Student: A phenylalanine in a target loop sits among aromatic rings and a lysine from a 90-residue minibinder. The target is a DUF4625 domain-containing protein from Saprospiraceae.

Target sequence: MKGFSTYLYIGMITAILVSCRENADEPPFSVTPEIKFQSLSHDTIREFEDVLTISISYQDGDGDIGFEEPDDYAVYIRDVRLNKYDGFYIGPVAPPGALIAVKGNLKLEFPSLFVFGNRSEERTRFYIYMIDRSGHKSNELVSTDVIIKKK

Starting binder: MRTYRARLRYHDGAVEEFEFRVDDDDLVVEVNGEPPDRFGSGFGDANVPPDERDEFVAKAVTHHAIKRAYNRRGRLPSDVASVEVELLAA

The two are predicted to dock like this:
Amino acid sequence: MKGFSTYLYIGMITAILVSCRENADEPPFSVTPEIKFQSLSHDTIREFEDVLTISISYQDGDGDIGFEEPDDYAVYIRDVRLNKYDGFYIGPVAPPGALIAVKGNLKLEFPSLFVFGNRSEERTRFYIYMIDRSGHKSNELVSTDVIIKKK
Amino acid sequence: MRTYRARLRYHDGAVEEFEFRVDDDDLVVEVNGEPPDRFGSGFGDANVPPDERDEFVAKAVTHHAIKRAYNRRGRLPSDVASVEVELLAA
Repeated sequence: MKGFSTYLYIGMITAILVSCRENADEPPFSVTPEIKFQSLSHDTIREFEDVLTISISYQDGDGDIGFEEPDDYAVYIRDVRLNKYDGFYIGPVAPPGALIAVKGNLKLEFPSLFVFGNRSEERTRFYIYMIDRSGHKSNELVSTDVIIKKK
Repeated sequence: MRTYRARLRYHDGAVEEFEFRVDDDDLVVEVNGEPPDRFGSGFGDANVPPDERDEFVAKAVTHHAIKRAYNRRGRLPSDVASVEVELLAA
């Protein structure tokens, strides 16, 4: 028992402070979310007829992507024709408090795209980033272009 | 200040209505008597000719309604079968 107490002091304090932290704090990837652009569902859409789906992949070392509260947004998207980001609610991708590394795909249906002016078509693209529950901001990505045809 | 009513009909037959108050800069400032989505009012800075702004605002209200339903009700844009937008006051 005395040798176990010495093991427990070094191993358990190290294991409590370090190996629980090492096991919990050594995820296979960063605890800051990383995202990649995958695709748009369309190269051309008809305004108010086609639904554009934006596909991205994500990874996050502690799995705190998505929010329980509907007023807290995980994904921010800016249409290049506009100056401001718009927030999109995403529910938790893993049980809250699990602190597990996650990797996955996200498909975002864009509410609607339309031509702002009187032209027969407009081109746009999207800047996208993610915020986790800890407030870590991902890298920013840019989509491919989409042509919006006036109805 | 203008008030728009957006009526969403979903493919499952459900119906939902939102009333949007829109200021003179074409920004949504209120939805059903509540604050708008924190970041969802950005169309006001679009460069649109004055004679096209009424049509543009109606389109923007359609977008806002679909987004509000997504953010607050979990309704996907693809769930929406139709949106009717009506200007109630100018």

What surrounds that residue?

Tutor: It is Phe114, which forms an aromatic patch with the target's Phe48 and Phe116, beside acidic Glu47. Every structure and change in binding we discuss is a model's prediction rather than an observation. Each variant is built on, and compared with, the best design so far, the incumbent.

Student: What do Glu52Lys, Lys59Asn and Tyr70Glu do in the binder's helix?

Tutor: They are expected to hurt greatly, leaving no reliable pose. In the incumbent, Glu52 hydrogen-bonds to target Asn118, Lys59 forms a salt bridge with target Glu47, and Tyr70 rests against target Phe88. All three charges change, so blame cannot be assigned.

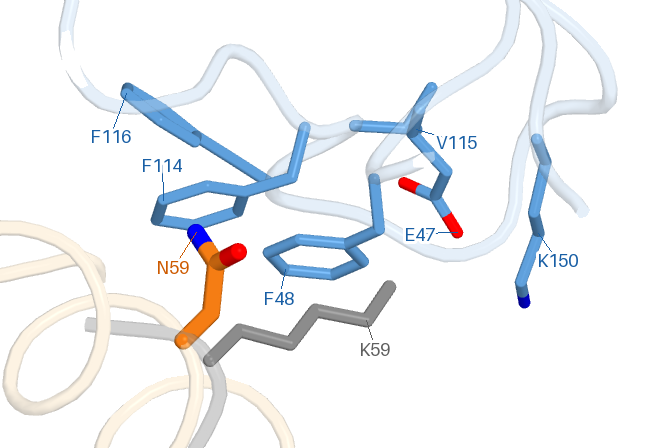
Lys59Asn, with the old side chain gray, the new one orange, and target Glu47, Phe48 and Phe114 blue. Here and below, any dashes link polar atoms that lie close in one sampled model; some don't hold up in repeat predictions, and the text doesn't count them.

Student: And Gly40Arg, Val48Met and Lys59Leu?

Tutor: That variant is computed to be strongly unfavorable, with no dependable placement. In the binder's loop, Gly40 normally makes a backbone hydrogen bond to target Asp86, and Val48 grazes target Phe116. Crowding there, or losing lysine's charge, could be responsible.

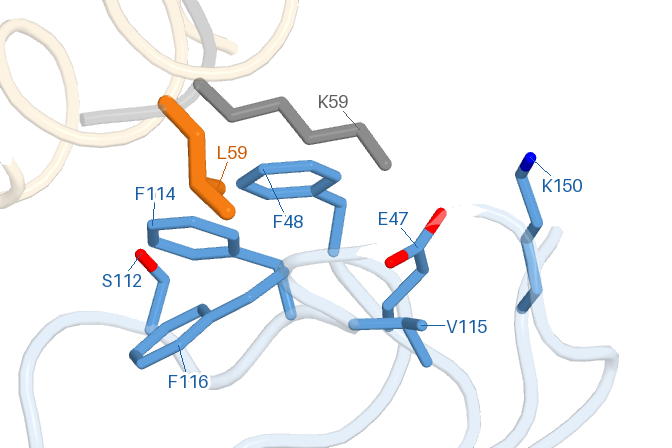
Lys59Leu beside target Glu47, Phe48 and Phe114.

Student: What about Ile66Trp, in the helix?

Tutor: It is expected to hurt. Isoleucine lies against target Pro111, whereas tryptophan meets Phe48 and Ser112. Binder Lys67 also leaves Pro111, suggesting that the bulky ring disturbs the local fit.

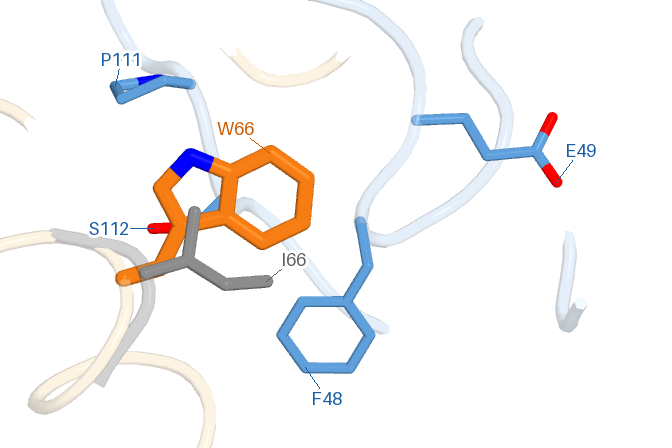
Ile66Trp with target Phe48, Pro111 and Ser112.

Student: How does Lys59Ile fare?

Tutor: It is computed to be very unfavorable, and the pose becomes uncertain. Lysine lays its hydrocarbon stem along target Phe48 and Phe114, pairs with Glu47 and hydrogen-bonds to the Val115 backbone. Isoleucine offers only hydrocarbon, which apparently is not enough.

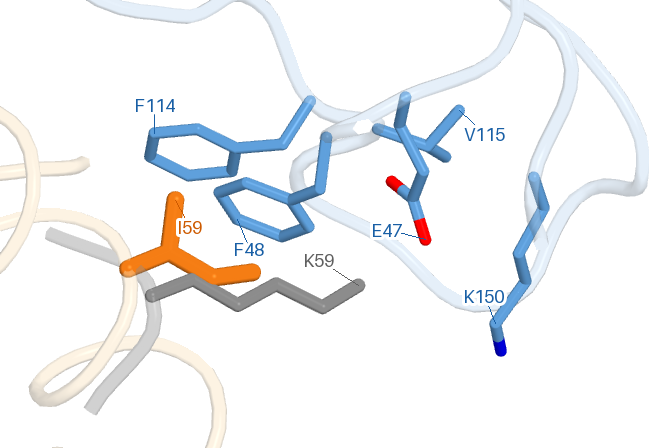
Lys59Ile with target Glu47, Phe114 and Val115.

Student: Suppose Ile66Leu comes with the loop substitutions Leu76Val and Pro77Leu?

Tutor: The combination is expected to hurt. Binder residue 66 moves from target Pro111 to Phe48, the shorter Val76 only brushes Glu109, and residue 77 trades Glu109, Phe110 and Pro111 for Val51. Poorer coverage around Pro111 may explain it, though no substitution is isolated.

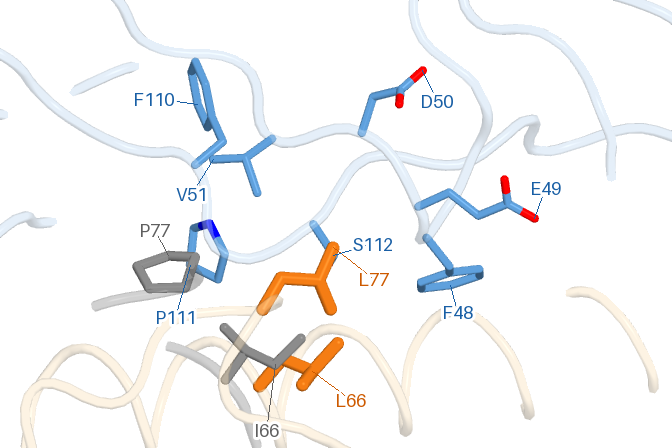
Pro77Leu and Ile66Leu near target Phe48, Val51 and Pro111.

Student: And Arg38Met, in the loop before the helix?

Tutor: This is computed to be unfavorable. Arginine pairs with target Asp72, bonds to the Asp71 backbone and leans on Tyr73. Methionine simply touches Asp86, and probably suits these acidic surroundings less well.

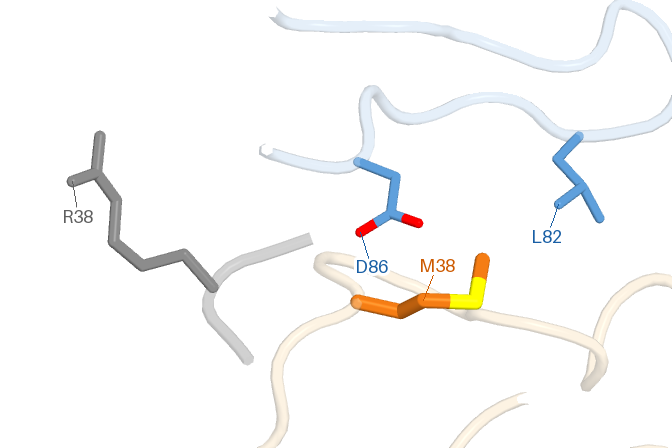
Arg38Met with target Leu82 and Asp86.

Student: What happens with Asn71Phe, near the helix's end?

Tutor: It is expected to help, and this variant becomes the incumbent. Asparagine contacts target Tyr73 and the Tyr89 backbone, while phenylalanine lies against Gly3, Glu109 and Pro111. The binder shifts, its Arg38 gaining a hydrogen bond to target Tyr73 and its His63 settling against Ser112. The benefit could come from that rearrangement as much as from the ring.

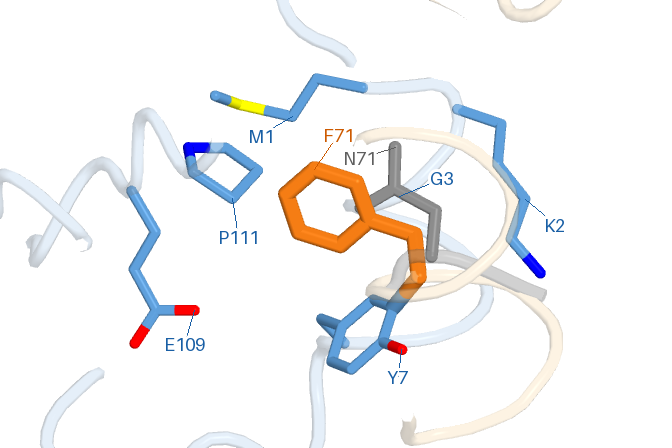
Asn71Phe with target Gly3, Glu109 and Pro111.

Student: What does the loop substitution Asp45Asn do?

Tutor: It is computed to be unfavorable. Aspartate hydrogen-bonds to the backbone of target Asn83 and Lys84, but asparagine merely touches Lys84. A charged carboxylate is plausibly the better acceptor for those backbone groups.

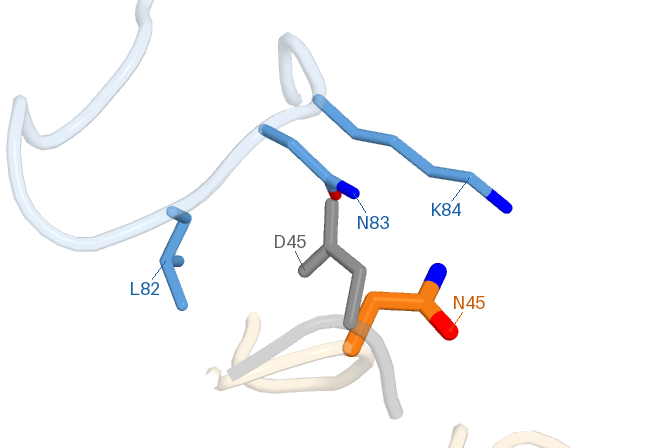
Asp45Asn beside target Asn83 and Lys84.

Student: And Gly42Tyr, Asp45Asn and Lys59Ile together?

Tutor: They are expected to hurt badly, and no trustworthy pose emerges. Binder Gly42 only skims target Asp86. Since the other two substitutions each do harm alone, this says little about tyrosine in that loop.

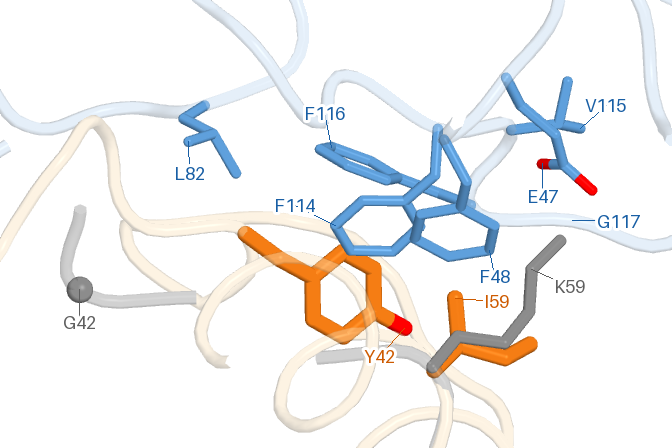
Lys59Ile and Gly42Tyr with target Glu47, Leu82 and Phe114.

Student: What about Lys59Glu?

Tutor: The reversal is computed to be highly unfavorable, again without a credible pose. An acid replaces the partner of target Glu47, presumably turning attraction into repulsion.

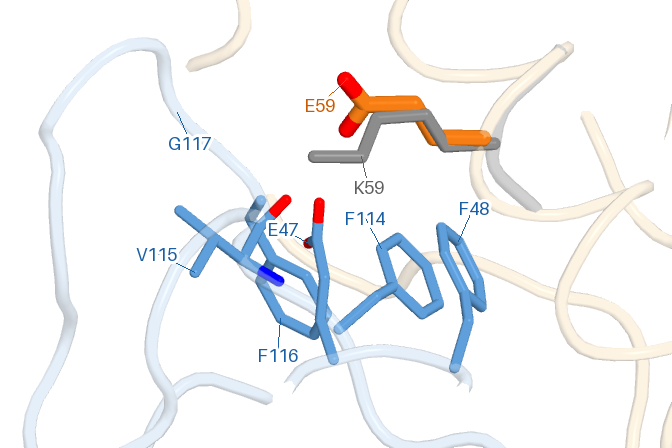
Lys59Glu near target Glu47, Phe48 and Val115.

Student: How about Phe56Leu, in the helix?

Tutor: It is expected to hurt severely. The incumbent's ring sits against target Phe114 and Phe116, and with leucine the binder cannot be placed reliably. Leucine is hydrophobic too, so the ring's size and flat face seem to matter.

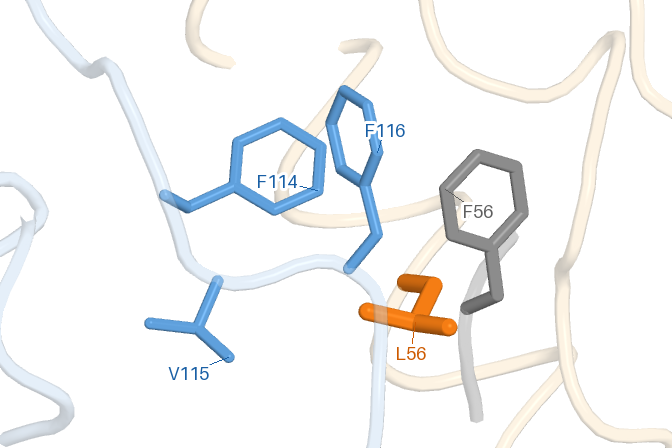
Phe56Leu with target Phe114, Val115 and Phe116.

Student: And Phe56Arg, Lys59Arg and Tyr70Phe?

Tutor: Together they are computed to be very unfavorable, with the pose unresolved. The ring at 56 disappears, as does the hydroxyl of binder Tyr70, a residue that now hydrogen-bonds to target Glu109. Arginine preserves the charge at 59, but whether it could serve alone remains open.

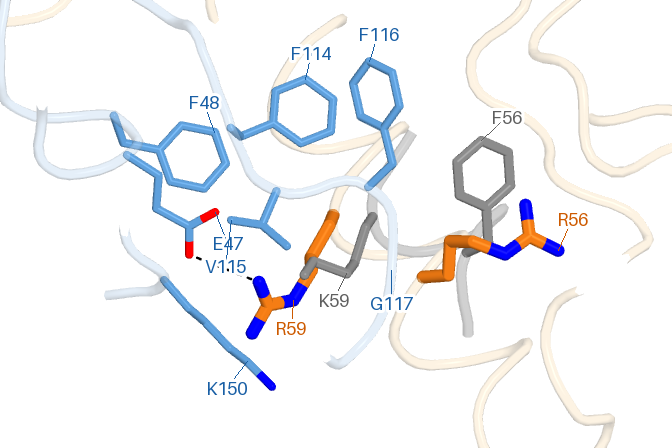
Lys59Arg and Phe56Arg with target Glu47, Phe114 and Phe116.

Student: What of Arg38Ile, His63Asn and Tyr70Trp?

Tutor: These are expected to hurt greatly. The binder shifts, and Ile38 touches target Tyr73 without arginine's hydrogen bond. In the helix, Asn63 keeps only part of histidine's bonding to target Ser112, and Trp70 retains Pro111 but loses Val51 and Glu109. Any of these losses might contribute.

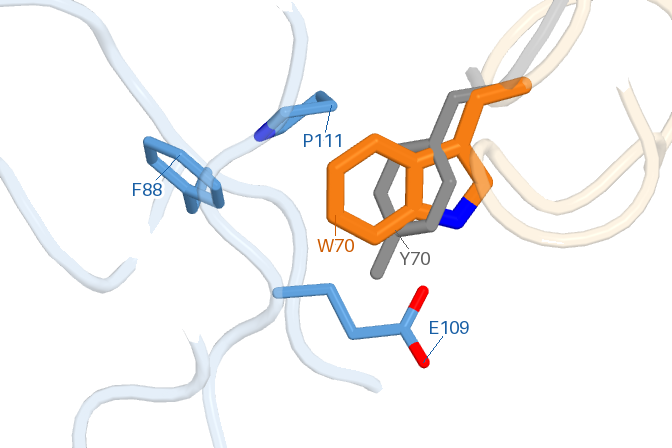
Tyr70Trp with target Phe88, Glu109 and Pro111.

Student: How does Arg72Glu, at the helix's end, turn out?

Tutor: It is computed to be strongly unfavorable. Neither residue holds a steady target contact, so direct interactions don't explain it. The pose shifts and binder Phe39 leaves target Phe88, perhaps an indirect effect of reversing the charge.

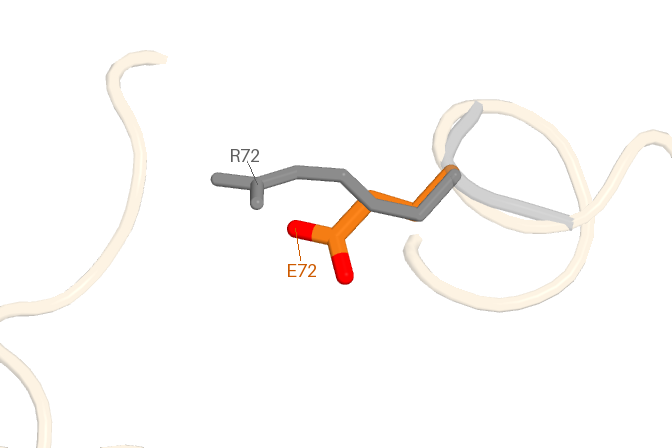
Arg72Glu, with no target residue near enough to draw.

Student: And Phe71Gln?

Tutor: It is computed to be roughly neutral, so Phe71 stays. Glutamine gives up the ring's contacts with target Gly3, Glu109 and Pro111 and makes no lasting replacements. The earlier gain may therefore owe more to removing asparagine than to adding a ring.

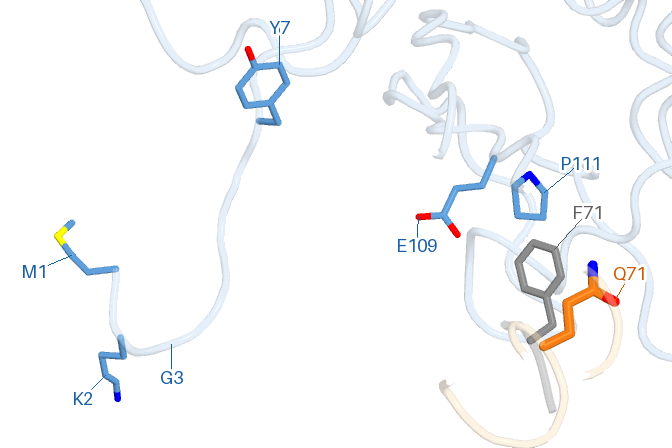
Phe71Gln with target Gly3, Glu109 and Pro111.

Student: What about His11Arg, Gly42His and Lys67Gln?

Tutor: They are computed to be favorable, and all three enter the incumbent. Where glycine scarcely reaches target Asp86, His42 lies against Lys84 and Asp86 and hydrogen-bonds to the Tyr85 backbone. Binder loop residue 11 has no steady contact either way, and in the helix Gln67 only grazes target Pro111, which lysine rests on. His42 is the likeliest contributor, but its effect is not isolated.

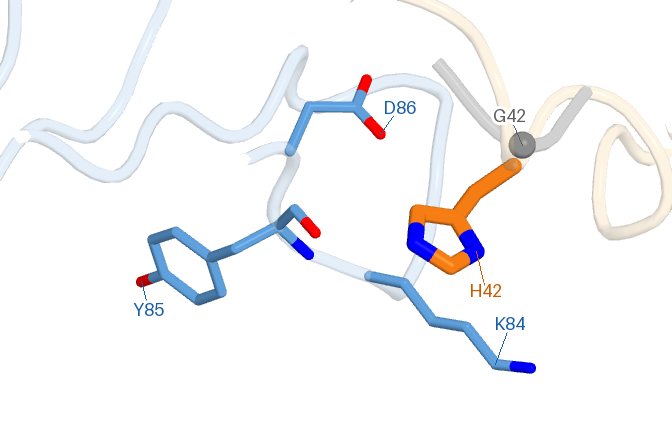
Gly42His with target Lys84, Tyr85 and Asp86.

Student: Which design comes out best overall?

Tutor: The one carrying His11Arg, Gly42His, Lys67Gln and Asn71Phe. It is computed to be far more favorable than the start, with a confidently predicted interface.

Its sequence: MRTYRARLRYRDGAVEEFEFRVDDDDLVVEVNGEPPDRFGSHFGDANVPPDERDEFVAKAVTHHAIQRAYFRRGRLPSDVASVEVELLAA

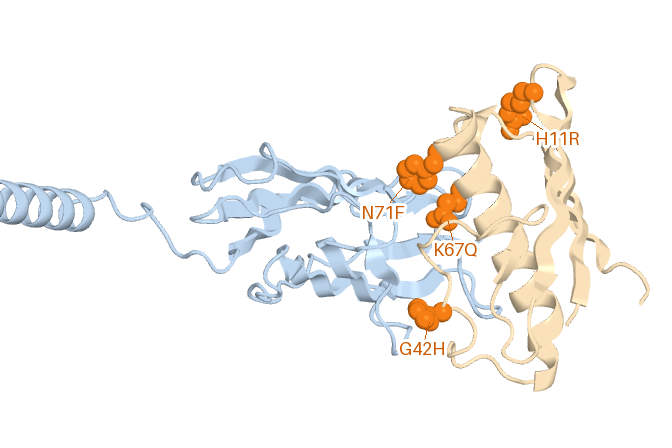
The final complex, with the target pale blue, the binder pale orange and side chains that differ from the start as orange spheres.

Student: So what does this target want from a binder?

Tutor: The predictions favor an aromatic ring at binder position 56, joining Phe43 against target Phe114 and Phe116, and a lysine at 59 that crosses the aromatic patch to reach Glu47. Further along the helix, they favor keeping His63 against target Ser112, a moderately sized isoleucine at 66 and Tyr70 bonded to target Glu109, though 63 and 70 change only in combinations. Position 71 accepts phenylalanine or glutamine.

In the binder's loop, they favor arginine at 38, aspartate at 45 for the target backbone and, tentatively, histidine at 42 beside target Asp86. They argue against tryptophan at 66, and most strongly against leucine at 56, a hydrophobic or acidic residue at 59, and glutamate in place of Arg72.